# A nanobody against an Algoriphagus DUF4174 protein

A lysine stood out on one helix of the target, a DUF4174 domain-containing protein from Algoriphagus: much of the starting nanobody's CDR3 loop gathered around it. Every structure and every effect on binding described here was computed, not measured.

Target sequence: MKLFIIFAFMLISIPFSKKQLNDFKWENRLIVTFDIPKNYFESVNPSDLKERKLLFFAFESGNLINSNFKGEIDQSEFLKLHEKYGSEYFLIGLDGGIKSMGQSKDFSLEKLIKQIDSMPMRQSELKKKTDGIK

Starting nanobody: QVQLVESGGGLVQAGASLRLSCAASGSISTSGMSWMGWYRQAPGKQRELVAAILLGNGGTNYADSVKGRFTISRDRAKNMVYLQMNSLKPEDTAVYYCNFIDLSNLDEPDSWGQGTQVTVSS

The predicted pose of the binder on its target:
Amino acid sequence: MKLFIIFAFMLISIPFSKKQLNDFKWENRLIVTFDIPKNYFESVNPSDLKERKLLFFAFESGNLINSNFKGEIDQSEFLKLHEKYGSEYFLIGLDGGIKSMGQSKDFSLEKLIKQIDSMPMRQSELKKKTDGIK
Amino acid sequence: QVQLVESGGGLVQAGASLRLSCAASGSISTSGMSWMGWYRQAPGKQRELVAAILLGNGGTNYADSVKGRFTISRDRAKNMVYLQMNSLKPEDTAVYYCNFIDLSNLDEPDSWGQGTQVTVSS
């Protein structure tokens, strides 16, 4: 009977986890920004963000101040991007890789969307959509 | 699901004005990430953004080709969105679609109206 108590205890102790950067792999493309105006997404066609499954995370002074993601994230892991590279923006692809980064003066969401569209993974998505292949 | 009904399209001469209306009904999120907007599609072309308005704070986004000529507005109480189209050109000829997008729900399909034809003769 001790074995059943151990299994029940293990099930009860499974917590809701905050999303890590790696948890978005193969689900979403990410834009992570630090000290860039939080409403930069307003300057682009909203359909372009949704079609590309693009999440944005705007940090200001080390705090997440705006996002279209409804869940919770491990903010310290996201802040490590800024600490490690010193960049104020990051484009993270579906494979979890940093595809672009730089400083605020060079930030353009329109340019990052165009960069996404040139990537092989995005081209494959567009082909499946037009060909009806699931 | 949000249902959208457009009205106000028609045939006009170049330089004239039209006002498009979009009535929205159903479960409309008023979150800071919900947009209503107008897209257009001319024959043989891809559908393109014309104007969009963020339902939360009223922020607007216009295509460069319509800036200064077109104005998007909303009536919150009636769930209506309007597109005032001034100084119409033959290049504005297209089917105009109303659209609803919730950026906080990337997995749900966008909502689209059936479209209203706008034809601008030279």

Numbering runs sequentially along each chain, without an antibody scheme. The lysine was target K50, with K53 and K70 nearby and a nonpolar surface around F41, P46 and L49 alongside. Each candidate was built from the current lead and compared with it, beginning with the starting design.

## W35->R/I101->V/D107->G

This candidate was predicted to bind much more weakly. Binder W35 in CDR1 had covered target F41, E42 and P46. In CDR3, I101 had touched target P46, S47 and K50, and D107 had formed a salt bridge with K53. No reliable pose emerged, and the loss could not be assigned to one mutation.

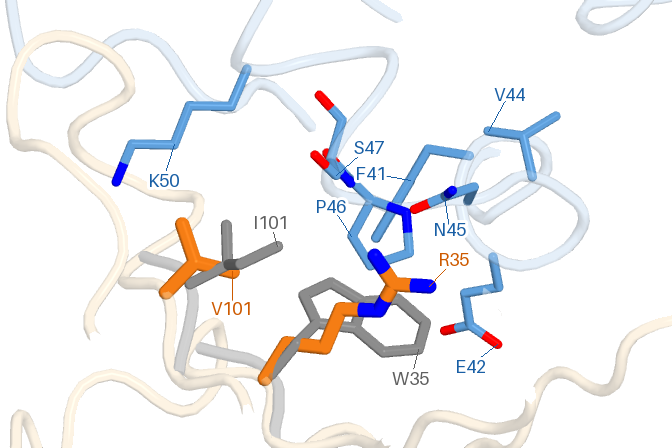
W35->R/I101->V overlaid on the earlier pose near target F41, P46 and K50, with old side chains gray, new ones orange and target residues blue. The close-ups each come from a single predicted structure, whose polar contacts are dashed; a bond that most other predictions lack is treated as absent in the text.

## N105->D

N105->D was predicted to bind more tightly and became the current lead. This CDR3 position kept its backbone hydrogen bond to target K50, so the contacts did not explain the gain. A negative charge plausibly suited the surrounding lysines.

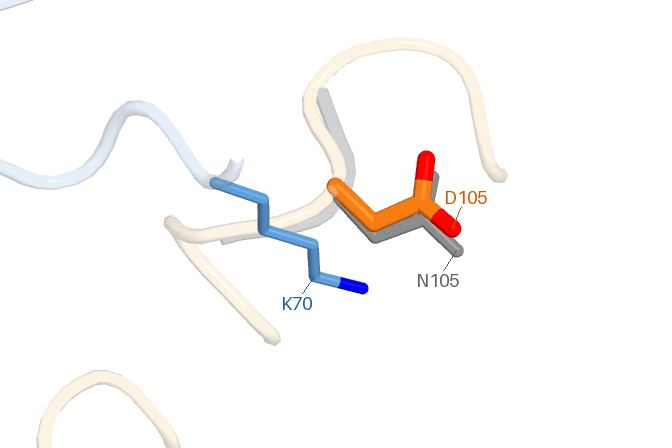
N105->D with target K70.

## I101->L/L103->V/D105->N

Much weaker binding was predicted for these CDR3 mutations, and the model could not place the nanobody with confidence. Binder L103 had rested against target P46, L49 and K50, with its backbone hydrogen-bonded to N68. Shortening it, reshaping I101 and removing the new charge could each have contributed.

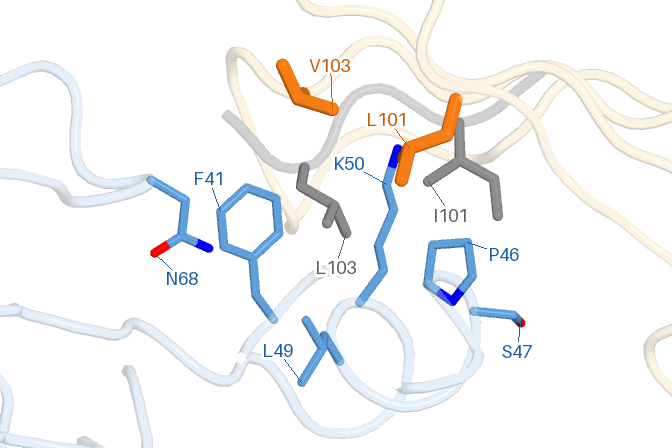
L103->V/I101->L overlaid on the earlier pose near target P46, L49, K50 and N68.

## L103->I/E108->Y

Predicted binding was about unchanged, and the lead stayed. Binder I103 kept leucine's contacts and also reached target F41. Y108 preserved the hydrogen bond to target K50, which ran through the backbone and so needed no particular side chain. Binder D107 lost its salt bridge with target K53.

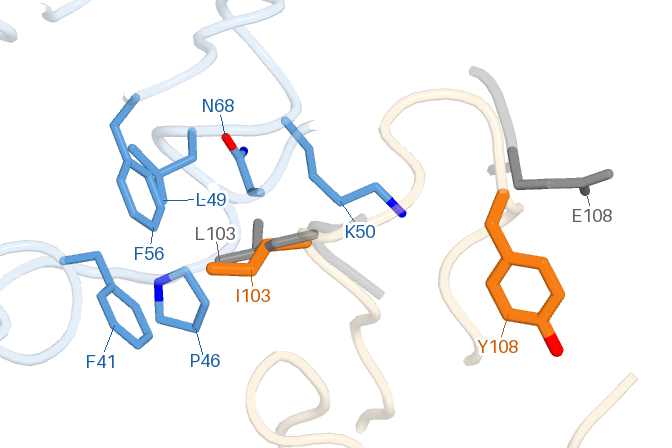
L103->I/E108->Y with target F41, P46, L49, K50 and N68.

## L54->K/N61->Q/L106->R

The candidate was predicted to bind far more weakly, with no dependable pose. In CDR2, L54 had touched target E42, and N61 had hydrogen-bonded to the backbone of V44. CDR3 residue L106 had nestled against target K50, K53, L54 and L55. Arginine may have been repelled by those lysines, though it was not tested alone.

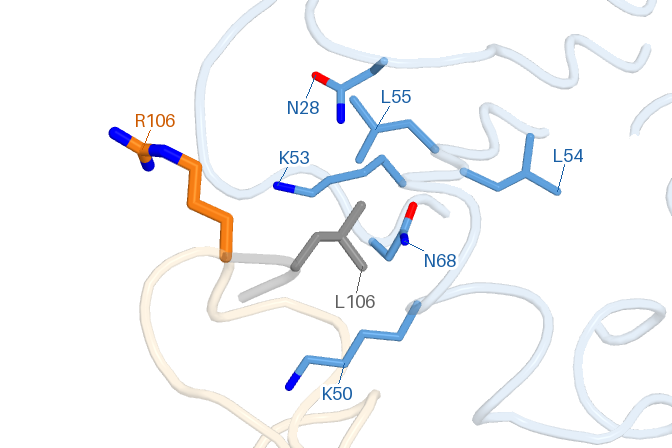
L106->R overlaid on the earlier pose near target K50, K53, L54 and L55.

## D107->G/P109->E

This CDR3 pair was predicted to bind more weakly. Glycine gave up the salt bridge to target K53 and made no lasting contact, while E109, like the proline, only grazed K50. The bridge had vanished without net cost in L103->I/E108->Y, so a more flexible loop may also have mattered.

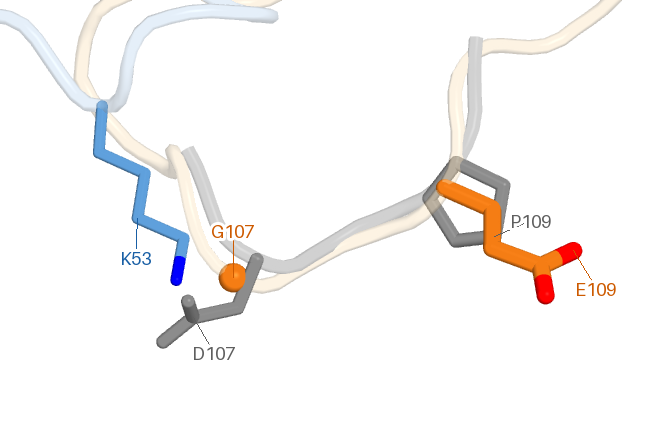
D107->G/P109->E with target K53.

## M33->I/W35->R/L54->F

Binding was predicted to be much weaker, and the pose was uncertain. Binder M33 in CDR1 had lain against target F41, F56 and N68, while W35 also covered F41. Changing both may have disrupted that nonpolar packing, but the share of L54->F was unknown.

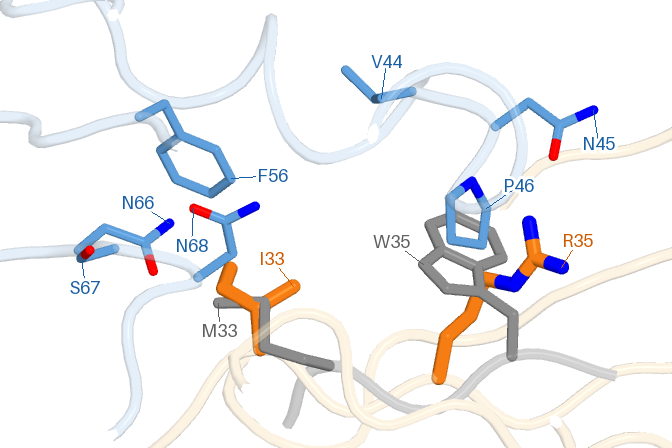
M33->I/W35->R with target P46, F56 and N68.

## L54->N

On its own, L54->N was predicted to bind more weakly. The binder's leucine had packed against target E42, whereas the smaller, polar asparagine merely brushed F41 and E42. In this setting the lost packing apparently outweighed a new contact between binder M33 and target S67.

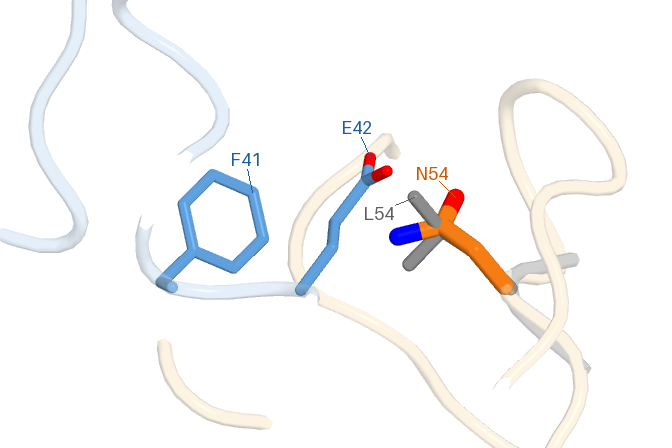
L54->N with target F41 and E42.

## M33->F/N61->P

Tighter binding was predicted, and both mutations entered the current lead. Binder F33 kept contact with target F41 and N68, left F56, and reached N66 and S67. P61 traded the hydrogen bond to target V44 for packing against S43 and V44. An aromatic partner for F41 or a stiffer CDR2 could have helped, but the two were not separated.

The gain came despite lost packing of binder Y39 on target N45 and binder L106 on target L54, and the loss of D107's salt bridge.

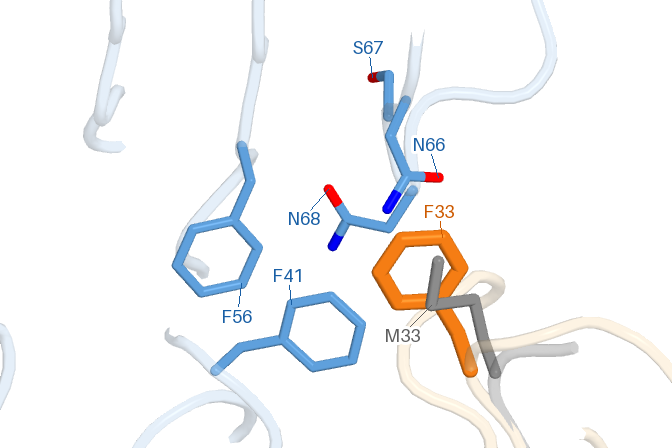
M33->F with target F41, F56, N66, S67 and N68.

## D102->N/S104->D

Moving a negative charge along CDR3 gave a candidate predicted to bind much more weakly, without a trustworthy pose. Binder D102 had scarcely met target K50, and S104 had touched K70. Those contacts did not account for the result, since aspartate beside a lysine would seem reasonable. D102 may have supported the loop's shape.

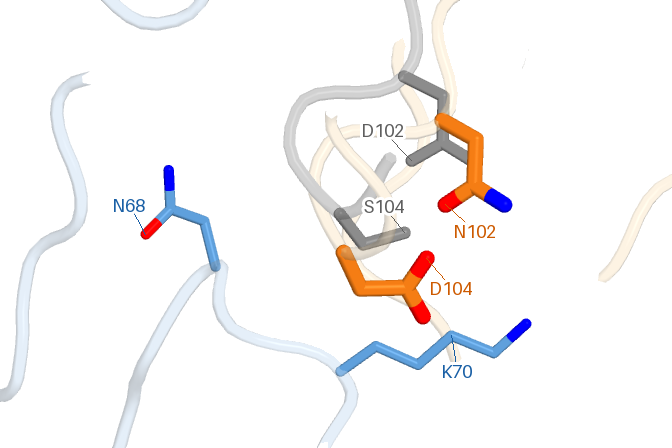
S104->D/D102->N with target N68 and K70.

## N57->Y

N57->Y was predicted to bind more weakly. Both asparagine and tyrosine at this CDR2 position made only glancing contact with target E42, so the ring found no surface to cover. Binder D110 gained packing against target K50, leaving the decline unexplained by contacts.

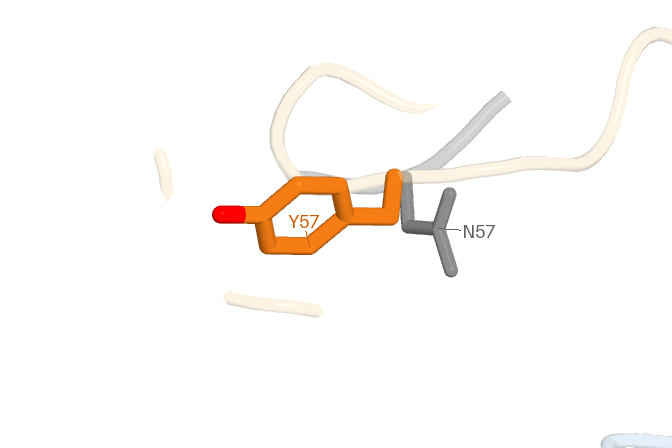
N57->Y, with no target residue close enough to be drawn.

## D102->V/L106->P/P109->E

Far weaker binding was predicted, and no convincing pose was found. Binder L106 had packed against target K50, K53 and L55, while D102 and P109 were marginal contacts. Removing the leucine while relocating a proline may have cost both packing and CDR3 shape.

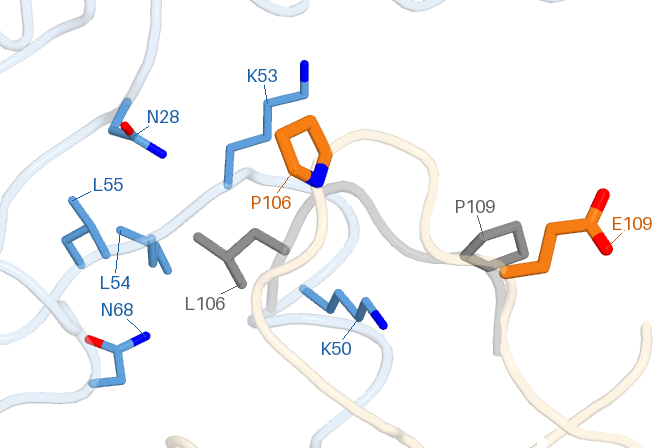
L106->P/P109->E overlaid on the earlier pose near target K50, K53 and L55.

## L106->N/P109->L

This candidate was predicted to bind much more weakly and had no well-defined pose. Asparagine would be a poor substitute for leucine against target L55 and the hydrocarbon stems of K50 and K53. Losing binder P109 was another possible cause.

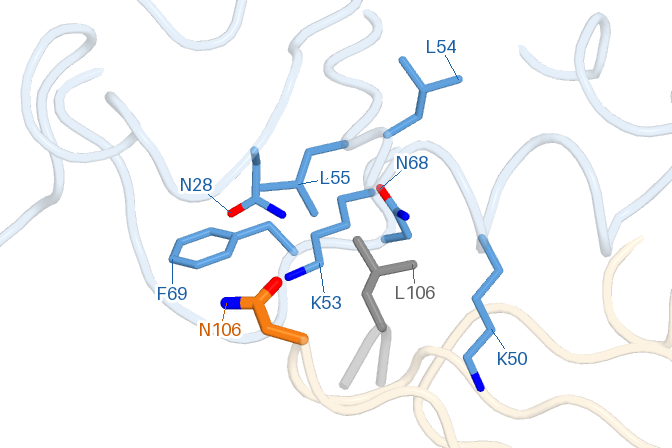
L106->N overlaid on the earlier pose near target K50, K53 and L55.

## L54->N/N57->Y/S104->H

Together, these mutations were predicted to bind more tightly and became the current lead. Binder N54 made no persistent contact, but Y57 now lay against target K38, N39 and F41 and hydrogen-bonded to N66. H104 kept serine's contact with target K70 and added N68. Elsewhere, binder F33 reached target F56, L103 packed against N68, and framework Y39 hydrogen-bonded to S47.

L54->N and N57->Y had each lowered predicted binding alone. The smaller residue at 54 may have freed the tyrosine to reach the target, although S104->H was never isolated and could have contributed.

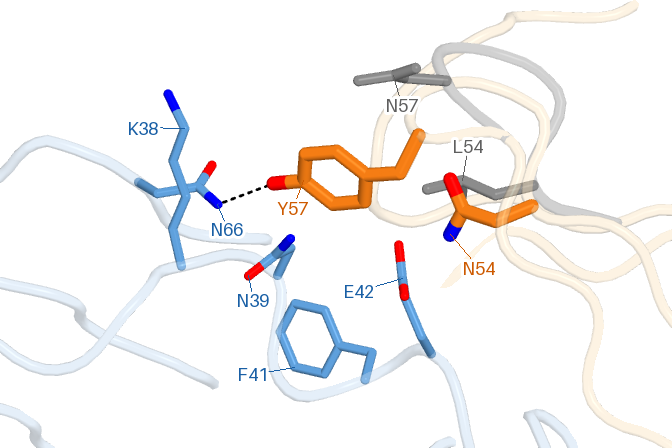
N57->Y/L54->N with target K38, N39, F41, E42 and N66.

## W35->R

W35->R alone was predicted to bind much more weakly, leaving no reliable pose. The binder's tryptophan had covered target F41 and P46, a nonpolar surface that a flexible, charged arginine probably suited poorly. This mutation could have been enough to explain the two earlier losses that included it.

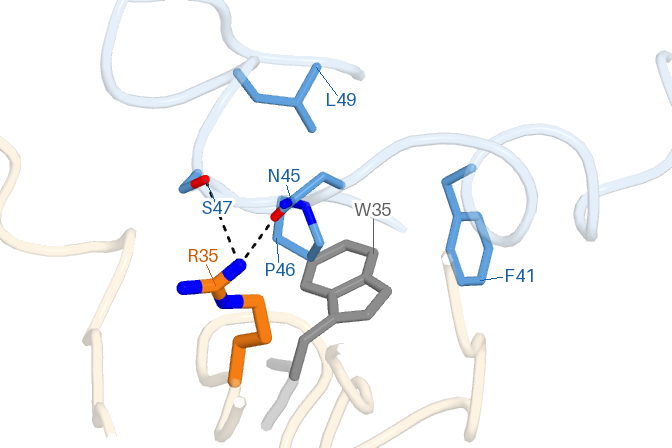
W35->R with target F41, N45, P46 and L49.

## G59->L/L106->Q/P109->T

The prediction was for much weaker binding with an unresolved pose, so the lead stayed. G59 in CDR2 had only skimmed target E42, and P109 had skimmed K50. Glutamine may have spoiled binder L106's packing on target K50, K53 and L55, but replacing a glycine and a proline could also have distorted the loops.

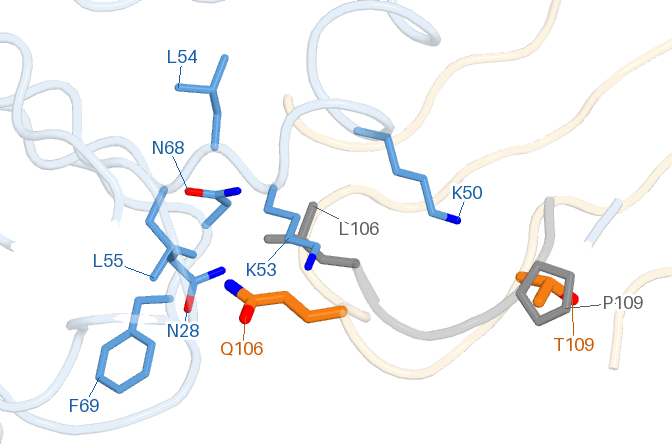
L106->Q/P109->T overlaid on the earlier pose near target K50, K53 and L55.

## The resulting design

The best design carried M33->F/L54->N/N57->Y/N61->P/S104->H/N105->D. It was predicted to bind much more tightly than the start, with a confidently modelled interface in which binder D105 also formed a salt bridge with target K70.

Its sequence: QVQLVESGGGLVQAGASLRLSCAASGSISTSGFSWMGWYRQAPGKQRELVAAINLGYGGTPYADSVKGRFTISRDRAKNMVYLQMNSLKPEDTAVYYCNFIDLHDLDEPDSWGQGTQVTVSS

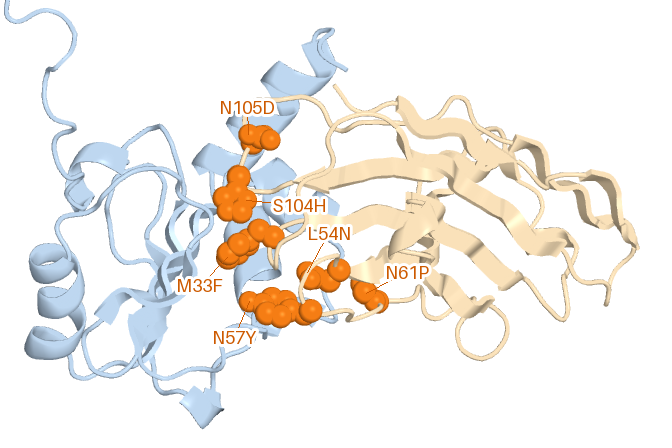
The whole complex, with the target pale blue, the binder pale orange and side chains that differ from the start as orange spheres.

## What the target wanted

The predictions favored aromatic cover for target F41, supplied by binder F33, W35 and Y57. W35 had the clearest individual support. Y57 was favored only alongside N54 and H104, and F33 came paired with P61.

Along the target helix from P46 to K50, they favored aliphatic side chains: I101, leucine or isoleucine at 103, and L106, which extended to target K53 and L55. Every candidate replacing L106 was predicted to bind far more weakly, though each carried other mutations.

Around the lysines, the favored design set binder D105 against target K70 and D110 against K50, while the backbones of binder 105 and 108 held K50 and that of 103 held N68. The salt bridge to K53 appeared dispensable.

The predictions argued against arginine at binder 35 and, less directly, against polar residues or proline at 106. Replacing D102 or P109 also called for caution: both had little target contact, yet every candidate that changed either was predicted to bind more weakly.